Student: The target is a family IA HAD hydrolase from Bacillota: MYQYVFFDLDGTLTDSQEGVLECVRYAIEAMGRPLPEDRNLLKFIGPPLQNSFMQYCGLSREEAQEALRLFREQYVPVGQFKNRPAPGIADMMGRLKARGLTLALASSKAESQCVSICERFGFAPHLAVIAGSSESRDQSKADVIREAMARLGLTDPRRALMVGDRKYDVEGAGACGMDCAGVEFFGYAPPGELEAAGAVTVVGTVAELEAFILAHSGADT

The starting minibinder is: MSYEVDEETIKFLREALKIEKAVKELNLSPEEALEEMKKRLKKLLEEFPDFEASLKLKEDRDGNAFIILYIRKDGGLKIVQQLIIFHRRRRQ

Predicted complex (target, then binder):
């Protein structure tokens, strides 16, 4: 039975693909480099952007750092406003909290941006912890999950459920001994990816997610 | 999908990023950077009378500090934007 629910942000609580990819294109073009094929461009959603710039654009580490600077230059004034919350997700979070569940964010996105997005979309009042990646350390998804656990004083990962939209969420949760529910709200993952990674369920709607959480939560009402 | 944010807000945020870059290059403490950003933001707001904005300095449990910009336009639009992050020094 779960008493804690950890959420990924991009692709889980929010549909961020349009704004992110626009700013990736902006950065690559500003550096005078050819755009990767659309198939590879879509792979920028999920993993750390620096790694994706290096892998799919052939950038050095220094060039990827410049690409990140250019990405932010467009993302802050423009790209972030193309982000949308999953319909009904903030209301679901409020109902889960009212049932006595403790909610947290665990995202590979920079923590400062996680805070901003969660405040803008009304997630923050429902979250006990907003754990994003540190700009002072390289962190895996598992590292961010462990950070959220530490901030909550949670030592037994079996009491928590991770909710994510990509195999990285499932694998990161698994590395911590934590179950992961997969969501397919926006179709970011290839078909079957979440199941193959070992998600304990895969749901397509916010209502289905809420039903699963309530059926498997140990929180008293 | 179309833009929901207006061009004046885009311009304001771009100017805020220029302020961030300029202040970051001064290598100030978090508190000094906050005060310098407040001075520059006050001047910027003179050119953007429909905007109200304020800055807050926050610190996380790891000792990282960050400056958050809170923006309102004509009492309706609300934006929270993190600007400067000051990374914690390695603990001993």
């Amino acid at each position: 039975m779960y008493q804690y629910v950890f959420f990924d942000l991009d692709g889980t609580l929010t549909d961020s693909q349009e704004g992110v990819l626009e700013c990736v294109r902006y950065a690559i073009e500003a550096m005078g480099r050819p755009l990767p094929e659309d198939r590879n461009l879509l792979k920028f959603i999920g993993p750390p952007l620096q790694n994706s710039f290096m892998q799919y654009c052939g950038l050095s580490r220094e060039e990827a750092q410049e690409a990140l600077r250019l990405f932010r230059e467009q993302y802050v004034p423009v790209g972030q406003f193309k982000n949308r919350p999953a319909p009904g997700i903030a209301d679901m979070m409020g109902r889960l909290k009212a049932r006595g569940l403790t909610l947290a964010l665990a995202s590979s996105k920079a923590e400062s941006q996680c805070v901003s997005i969660c405040e803008r979309f009304g997630f923050a009042p429902h979250l006990a912890v907003i754990a994003g990646s540190s700009e002072s350390r390289d962190q895996s998804k598992a590292d961010v999950i462990r950070e959220a656990m530490a901030r909550l004083g949670l030592t037994d990962p079996r009491r928590a459920l991770m909710v994510g939209d990509r195999k990285y969420d499932v694998e990161g949760a698994g590395a911590c001994g934590m179950d992961c529910a997969g969501v397919e709200f926006f179709g970011y993952a290839p078909p079957g990816e979440l199941e193959a990674a070992g998600a304990v369920t895969v749901v397509g709607t916010v209502a289905e997610l809420e039903a699963f959480i309530l059926a498997h939560s140990g929180a008293d009402t | 999908m179309s833009y929901e944010v207006d061009e004046e807000t885009i311009k304001f945020l771009r100017e805020a990023l220029k302020i961030e870059k300029a202040v970051k290059e001064l290598n100030l403490s978090p508190e000094e950077a906050l005060e310098e950003m407040k001075k520059r933001l006050k001047k910027l707001l003179e050119e953007f009378p429909d905007f109200e904005a304020s800055l807050k300095l926050k610190e996380d449990r790891d000792g990282n500090a960050f400056i958050i910009l809170y923006i309102r336009k004509d009492g309706g639009l609300k934006i929270v934007q993190q600007l400067i992050i000051f990374h914690r020094r390695r603990r001993q």

Tutor: All structures and outcomes here are computed predictions, with nothing measured in a lab.

Student: In the first trial, do the binder replacements p.Ile10Met and p.Tyr70Ile make binding tighter or looser?

Tutor: Far looser, by prediction, so the start remains the running best. Binder Ile10, in the first helix, rests against target Pro77 and Val78, while binder Tyr70 grazes target Glu119. The variant has no reliable pose, leaving the cause unclear.

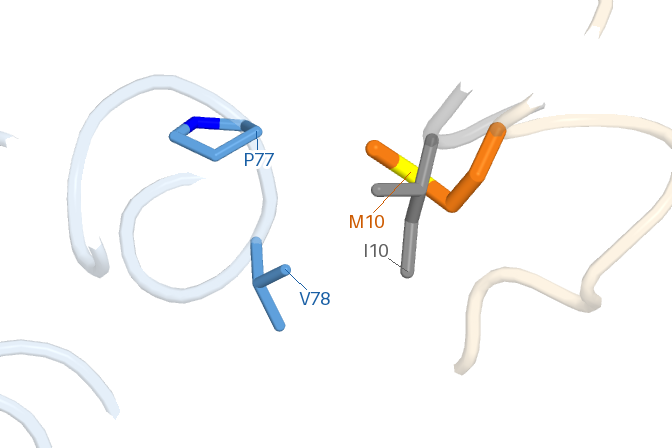
Replacement p.Ile10Met beside target Pro77 and Val78, with the old side chain gray, the new orange and target residues blue. Dashes in these pictures mark polar contacts in a single prediction; the text goes by what most predictions agree on, which may be fewer bonds.

Student: Is p.Glu4Gln with p.Arg61Tyr a gain or a loss?

Tutor: A large predicted loss. Of these binder loop residues, Glu4 has no lasting contact and Arg61 lies near target Arg151. Removing that like-charge pairing might seem helpful, but the variant cannot be placed confidently.

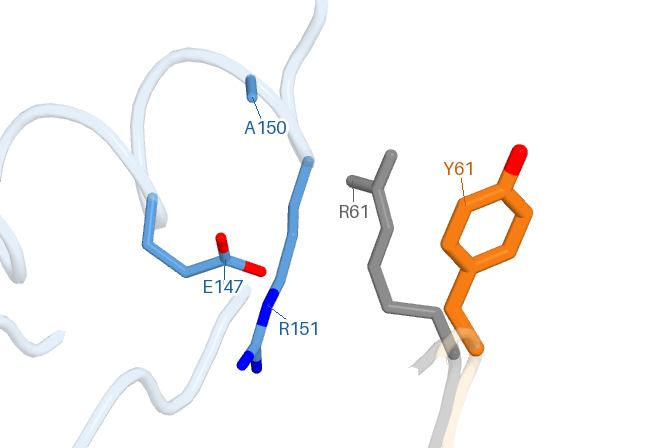
Replacement p.Arg61Tyr, with target Glu147, Ala150 and Arg151.

Student: Where do p.Phe66Trp, p.Ile79Ala and p.Gln81Val leave the design?

Tutor: Far ahead in predicted binding, and all three carry forward. In the binder's second strand, Trp66 reaches target Ser112 and Val115, where phenylalanine had no steady contact. In the third, Ala79 still meets target Phe81, and binder Val81 keeps target Val76 while giving up a hydrogen bond to target Gln80. Binder Gln82 gains hydrogen bonds to target Arg72 and Gln113. Smaller nonpolar side chains may seat the strand better, though no replacement earns sole credit.

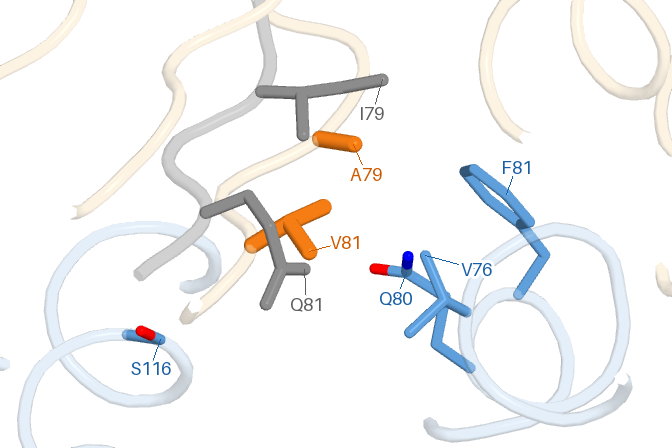
Replacements p.Gln81Val and p.Ile79Ala, with target Val76, Gln80, Phe81 and Ser116.

Student: Is binding tighter or looser with p.Gln82Leu and p.Ile85Arg?

Tutor: Much looser, as modelled, with no dependable pose. Leucine cannot reproduce binder Gln82's side-chain hydrogen bond to target Gln113, which may matter. Binder Ile85 lay against target Glu135, and offering that acid an arginine does not rescue the pair.

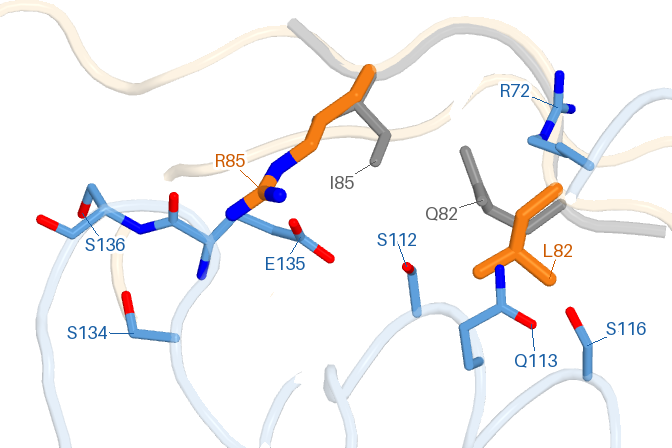
Replacements p.Gln82Leu and p.Ile85Arg, with target Arg72, Gln113 and Glu135.

Student: Do p.Val5Pro and p.Lys78Ile bring a gain or a loss?

Tutor: A predicted gain, and both join the running best. Binder Pro5 lies against target Phe81 as valine did, and binder position 78 still only brushes target Phe81 and Arg120. The contacts don't explain it; proline may stiffen the loop, or losing lysine may ease repulsion.

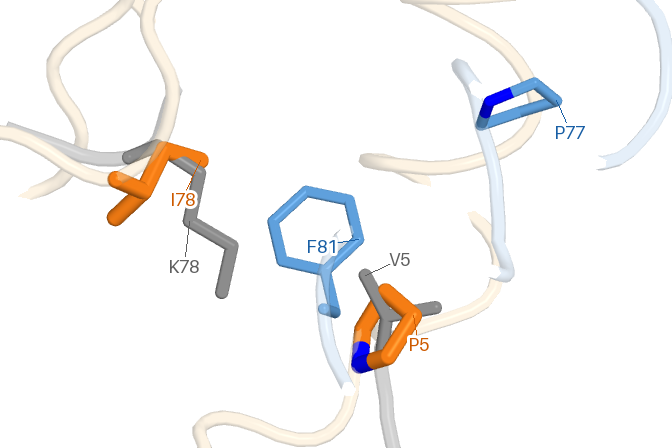
Replacements p.Val5Pro and p.Lys78Ile, with target Pro77 and Phe81.

Student: Where does the variant with p.Met1Gly, p.Lys21Arg and p.Gln82Pro stand?

Tutor: Behind the running best, by prediction. Binder Gly1 and Arg21 hardly reach the target. Binder Pro82 keeps the backbone hydrogen bond to target Arg72 but trades the bond to target Gln113 for packing against target Ser112, possibly a poor exchange.

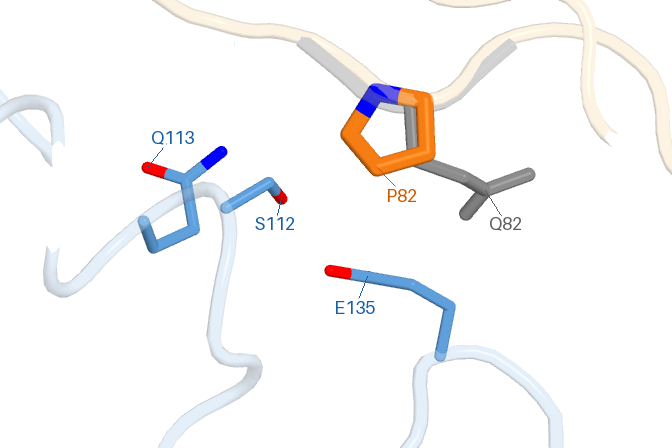
Replacement p.Gln82Pro, with target Ser112, Gln113 and Glu135.

Student: Tighter or looser with p.Arg61Lys and p.Ala79Ile?

Tutor: Far looser in the prediction. In the running best, binder Arg61 forms salt bridges with target Glu111 and Glu147 and a hydrogen bond with target Gln139. Lysine holds none, perhaps lacking arginine's broad bonding head. Binder Ile79 meets target Gln80 instead of Phe81, and the pose shifts, so either replacement could be responsible.

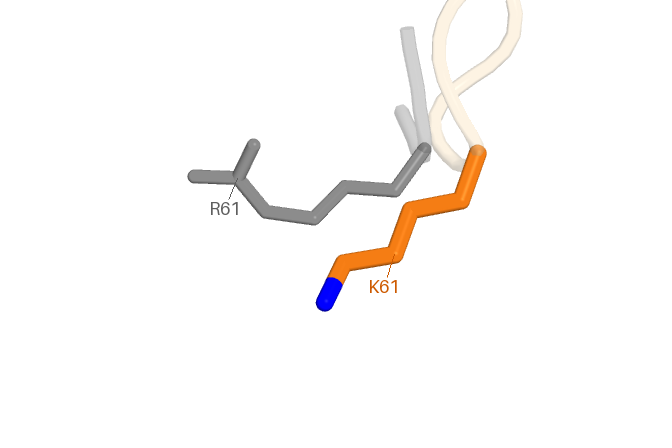
Replacement p.Arg61Lys, with no target residue close enough to draw.

Student: Is p.Leu13Phe with p.Gln82Pro a gain or a loss?

Tutor: A computed loss. Binder Phe13 covers target Val76, Pro77 and Phe81 just as leucine did. Binder Pro82 again lacks the bond to target Gln113, a plausible cost despite new contacts elsewhere.

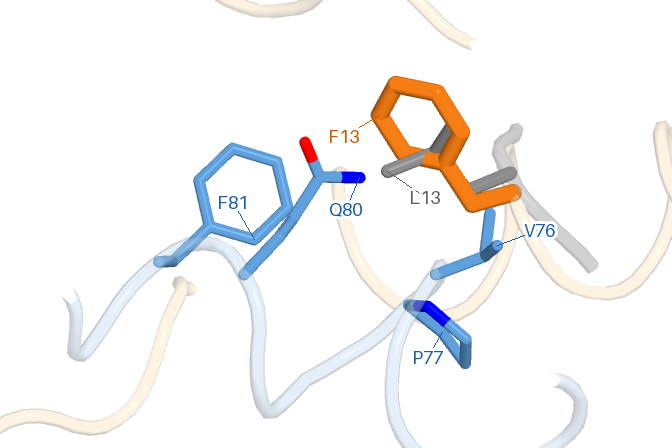
Replacement p.Leu13Phe, with target Val76, Pro77, Gln80 and Phe81.

Student: Where do p.Leu77Asp, p.Val81Gln and p.Leu83Glu put it?

Tutor: Far behind, as modelled. Binder Gln81 only skims target Val76, where valine sat snugly. Binder Asp77 loses leucine's faint contacts, and Glu83 still just grazes target Arg72. Making this strand more polar probably weakens its packing.

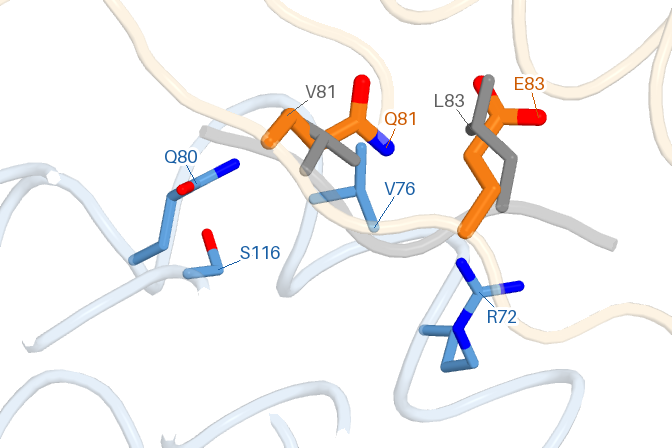
Replacements p.Val81Gln and p.Leu83Glu, with target Arg72, Val76, Gln80 and Ser116.

Student: Do p.Lys58His, p.Val81Trp and p.His87Asn tighten or loosen binding?

Tutor: They are expected to loosen it greatly. Binder His58 loses lysine's salt bridge to target Glu119, and binder Asn87 loses histidine's packing against target Glu135. Binder Trp81 still meets target Val76, so its bulk is only one suspect.

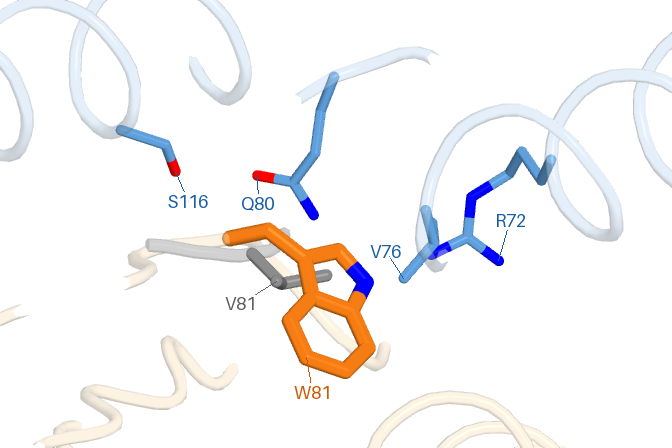
Replacement p.Val81Trp, with target Arg72, Val76, Gln80 and Ser116.

Student: A gain or a loss for p.Leu13Val, p.Leu17Met and p.Leu77Ile?

Tutor: A large modelled loss. Binder Val13 no longer reaches target Phe81, although binder Met17 adds target Arg72 and Pro77 to its contacts. Binder position 77 stays marginal, and the salt bridge to target Glu119 disappears. Reach may matter as much as hydrophobicity.

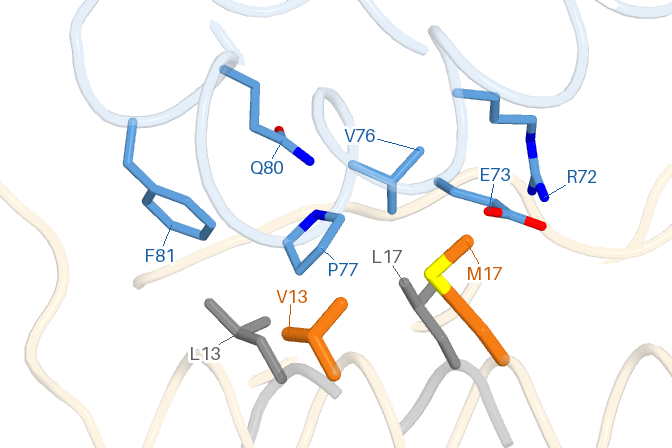
Replacements p.Leu17Met and p.Leu13Val, with target Arg72, Val76, Pro77 and Phe81.

Student: How does the design stand with p.Glu20Ser, p.Arg61Glu and p.Val80Ile?

Tutor: Far behind, by prediction. Binder Ser20 loses the salt bridge to target Arg72, and binder Glu61 pairs with target Arg137 instead of the two glutamates. The pose changes, with binder Ile80 leaving target Glu119 and Arg120 for Ser112 and Val115. The original charge pairs may help position the binder.

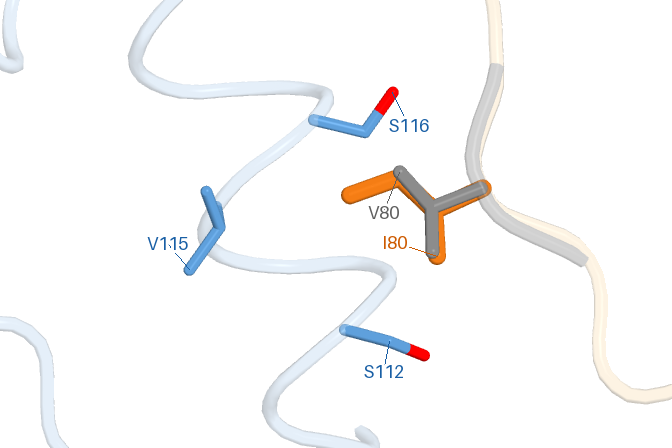
Replacement p.Val80Ile, with target Ser112, Val115 and Ser116.

Student: Tighter or looser with p.Ile10Thr, p.Asp60Asn and p.Arg89Ile?

Tutor: Much looser, as computed. Binder Thr10 swaps packing against target Val78 for a hydrogen bond to the backbone of target Pro77, and the binder shifts. Its Asp60 and Arg89 made only glancing contacts, so lost nonpolar packing is a reasonable, unproven explanation.

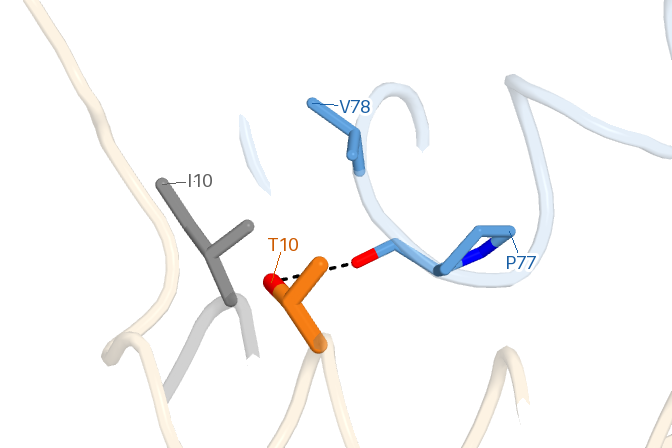
Replacement p.Ile10Thr, with target Pro77 and Val78.

Student: Are p.Tyr3Val, p.Asp62Gly and p.Arg89Asn a gain or a loss?

Tutor: A large predicted loss. Binder positions 3 and 89 are peripheral, but Asp62 had a hydrogen bond to target Ser134 and a salt bridge to target Arg137. Glycine makes neither and may slacken the loop; the pose moves too.

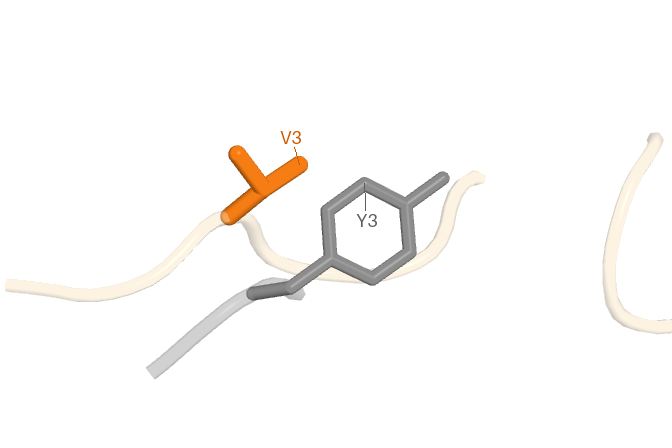
Replacement p.Tyr3Val, with no target residue near enough to draw.

Student: Where do p.Ala16Ile, p.Gln82Pro and p.His87Tyr place it?

Tutor: Behind, in the prediction. Binder position 16 has no steady contact either way, Pro82 forfeits the bond to target Gln113, and binder Tyr87 only brushes target Glu135, which histidine lay against.

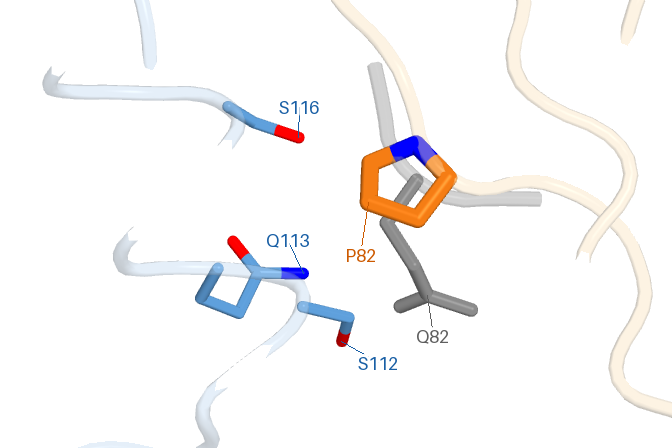
Replacement p.Gln82Pro, with target Ser112, Gln113 and Ser116.

Student: Is binding tighter or looser with just p.Gln82Pro and p.His87Tyr?

Tutor: Looser than the running best, as modelled, so the loss does not require p.Ala16Ile. Binder Tyr87 retains packing against target Glu135, while binder Pro82 touches target Gln113 without bonding. Every variant with this proline falls behind, which implicates it, though it never appears alone.

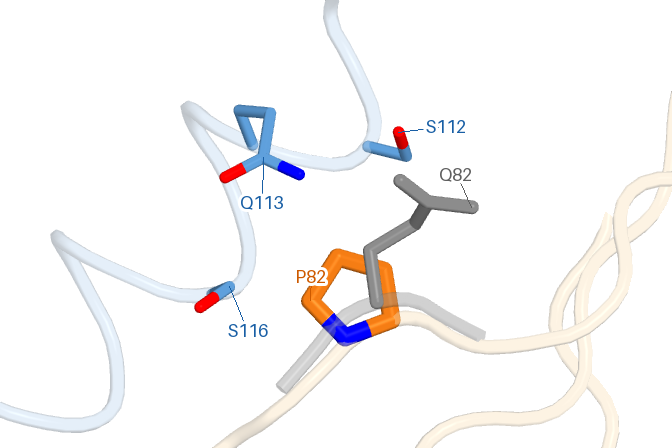
Replacement p.Gln82Pro beside target Ser112, Gln113 and Ser116.

Student: A gain or a loss with p.Leu17Tyr, p.Glu20Pro and p.Asp60Asn?

Tutor: A large computed loss, with no trustworthy pose. Binder Leu17 lay against target Val76, binder Glu20 paired with target Arg72, and binder Asp60 was marginal. Proline removes that pairing's negative charge and may disrupt the helix, while tyrosine may crowd the site.

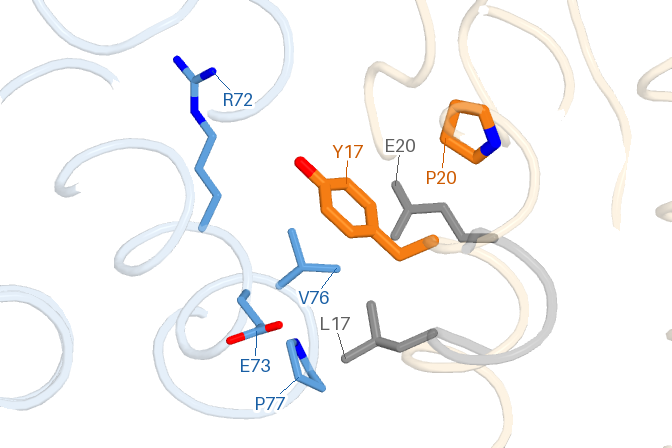
Replacements p.Leu17Tyr and p.Glu20Pro, with target Arg72, Glu73, Val76 and Pro77.

Student: Which design is best overall?

Tutor: The one carrying p.Val5Pro, p.Phe66Trp, p.Lys78Ile, p.Ile79Ala and p.Gln81Val, predicted to be far better than the start, with a confident interface: MSYEPDEETIKFLREALKIEKAVKELNLSPEEALEEMKKRLKKLLEEFPDFEASLKLKEDRDGNAWIILYIRKDGGLIAVVQLIIFHRRRRQ

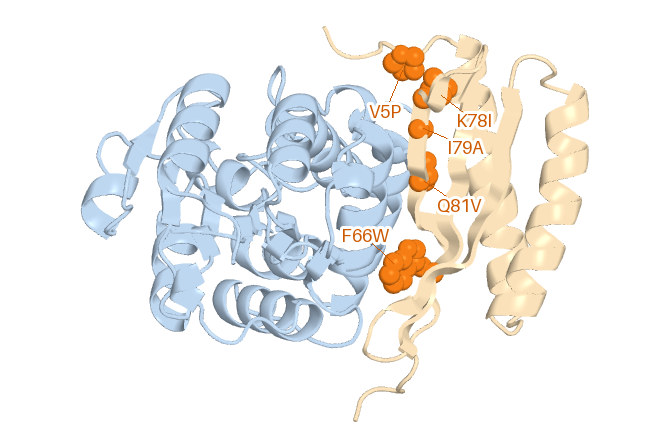
The final complex, target pale blue and binder pale orange, with side chains that differ from the start as orange spheres.

Student: What does this target want from a binder?

Tutor: The predictions favor nonpolar cover for target Val76, Pro77, Val78 and Phe81, supplied by binder Pro5, Ile10, Leu13 and Leu17 and the compact Ala79 and Val81. They also favor a large aromatic, binder Trp66, against target Ser112.

Around that, they favor matched polar partners: binder Glu20 with target Arg72, binder Lys58 with target Glu119, binder Arg61 with target Glu111 and Glu147, binder Asp62 with target Ser134 and Arg137, and binder Gln82 with target Gln113.

Because replacements come in groups, each preference is an inference. Still, the predictions discourage breaking those pairs, placing proline at binder position 20 or 82, and making the nonpolar contacts polar.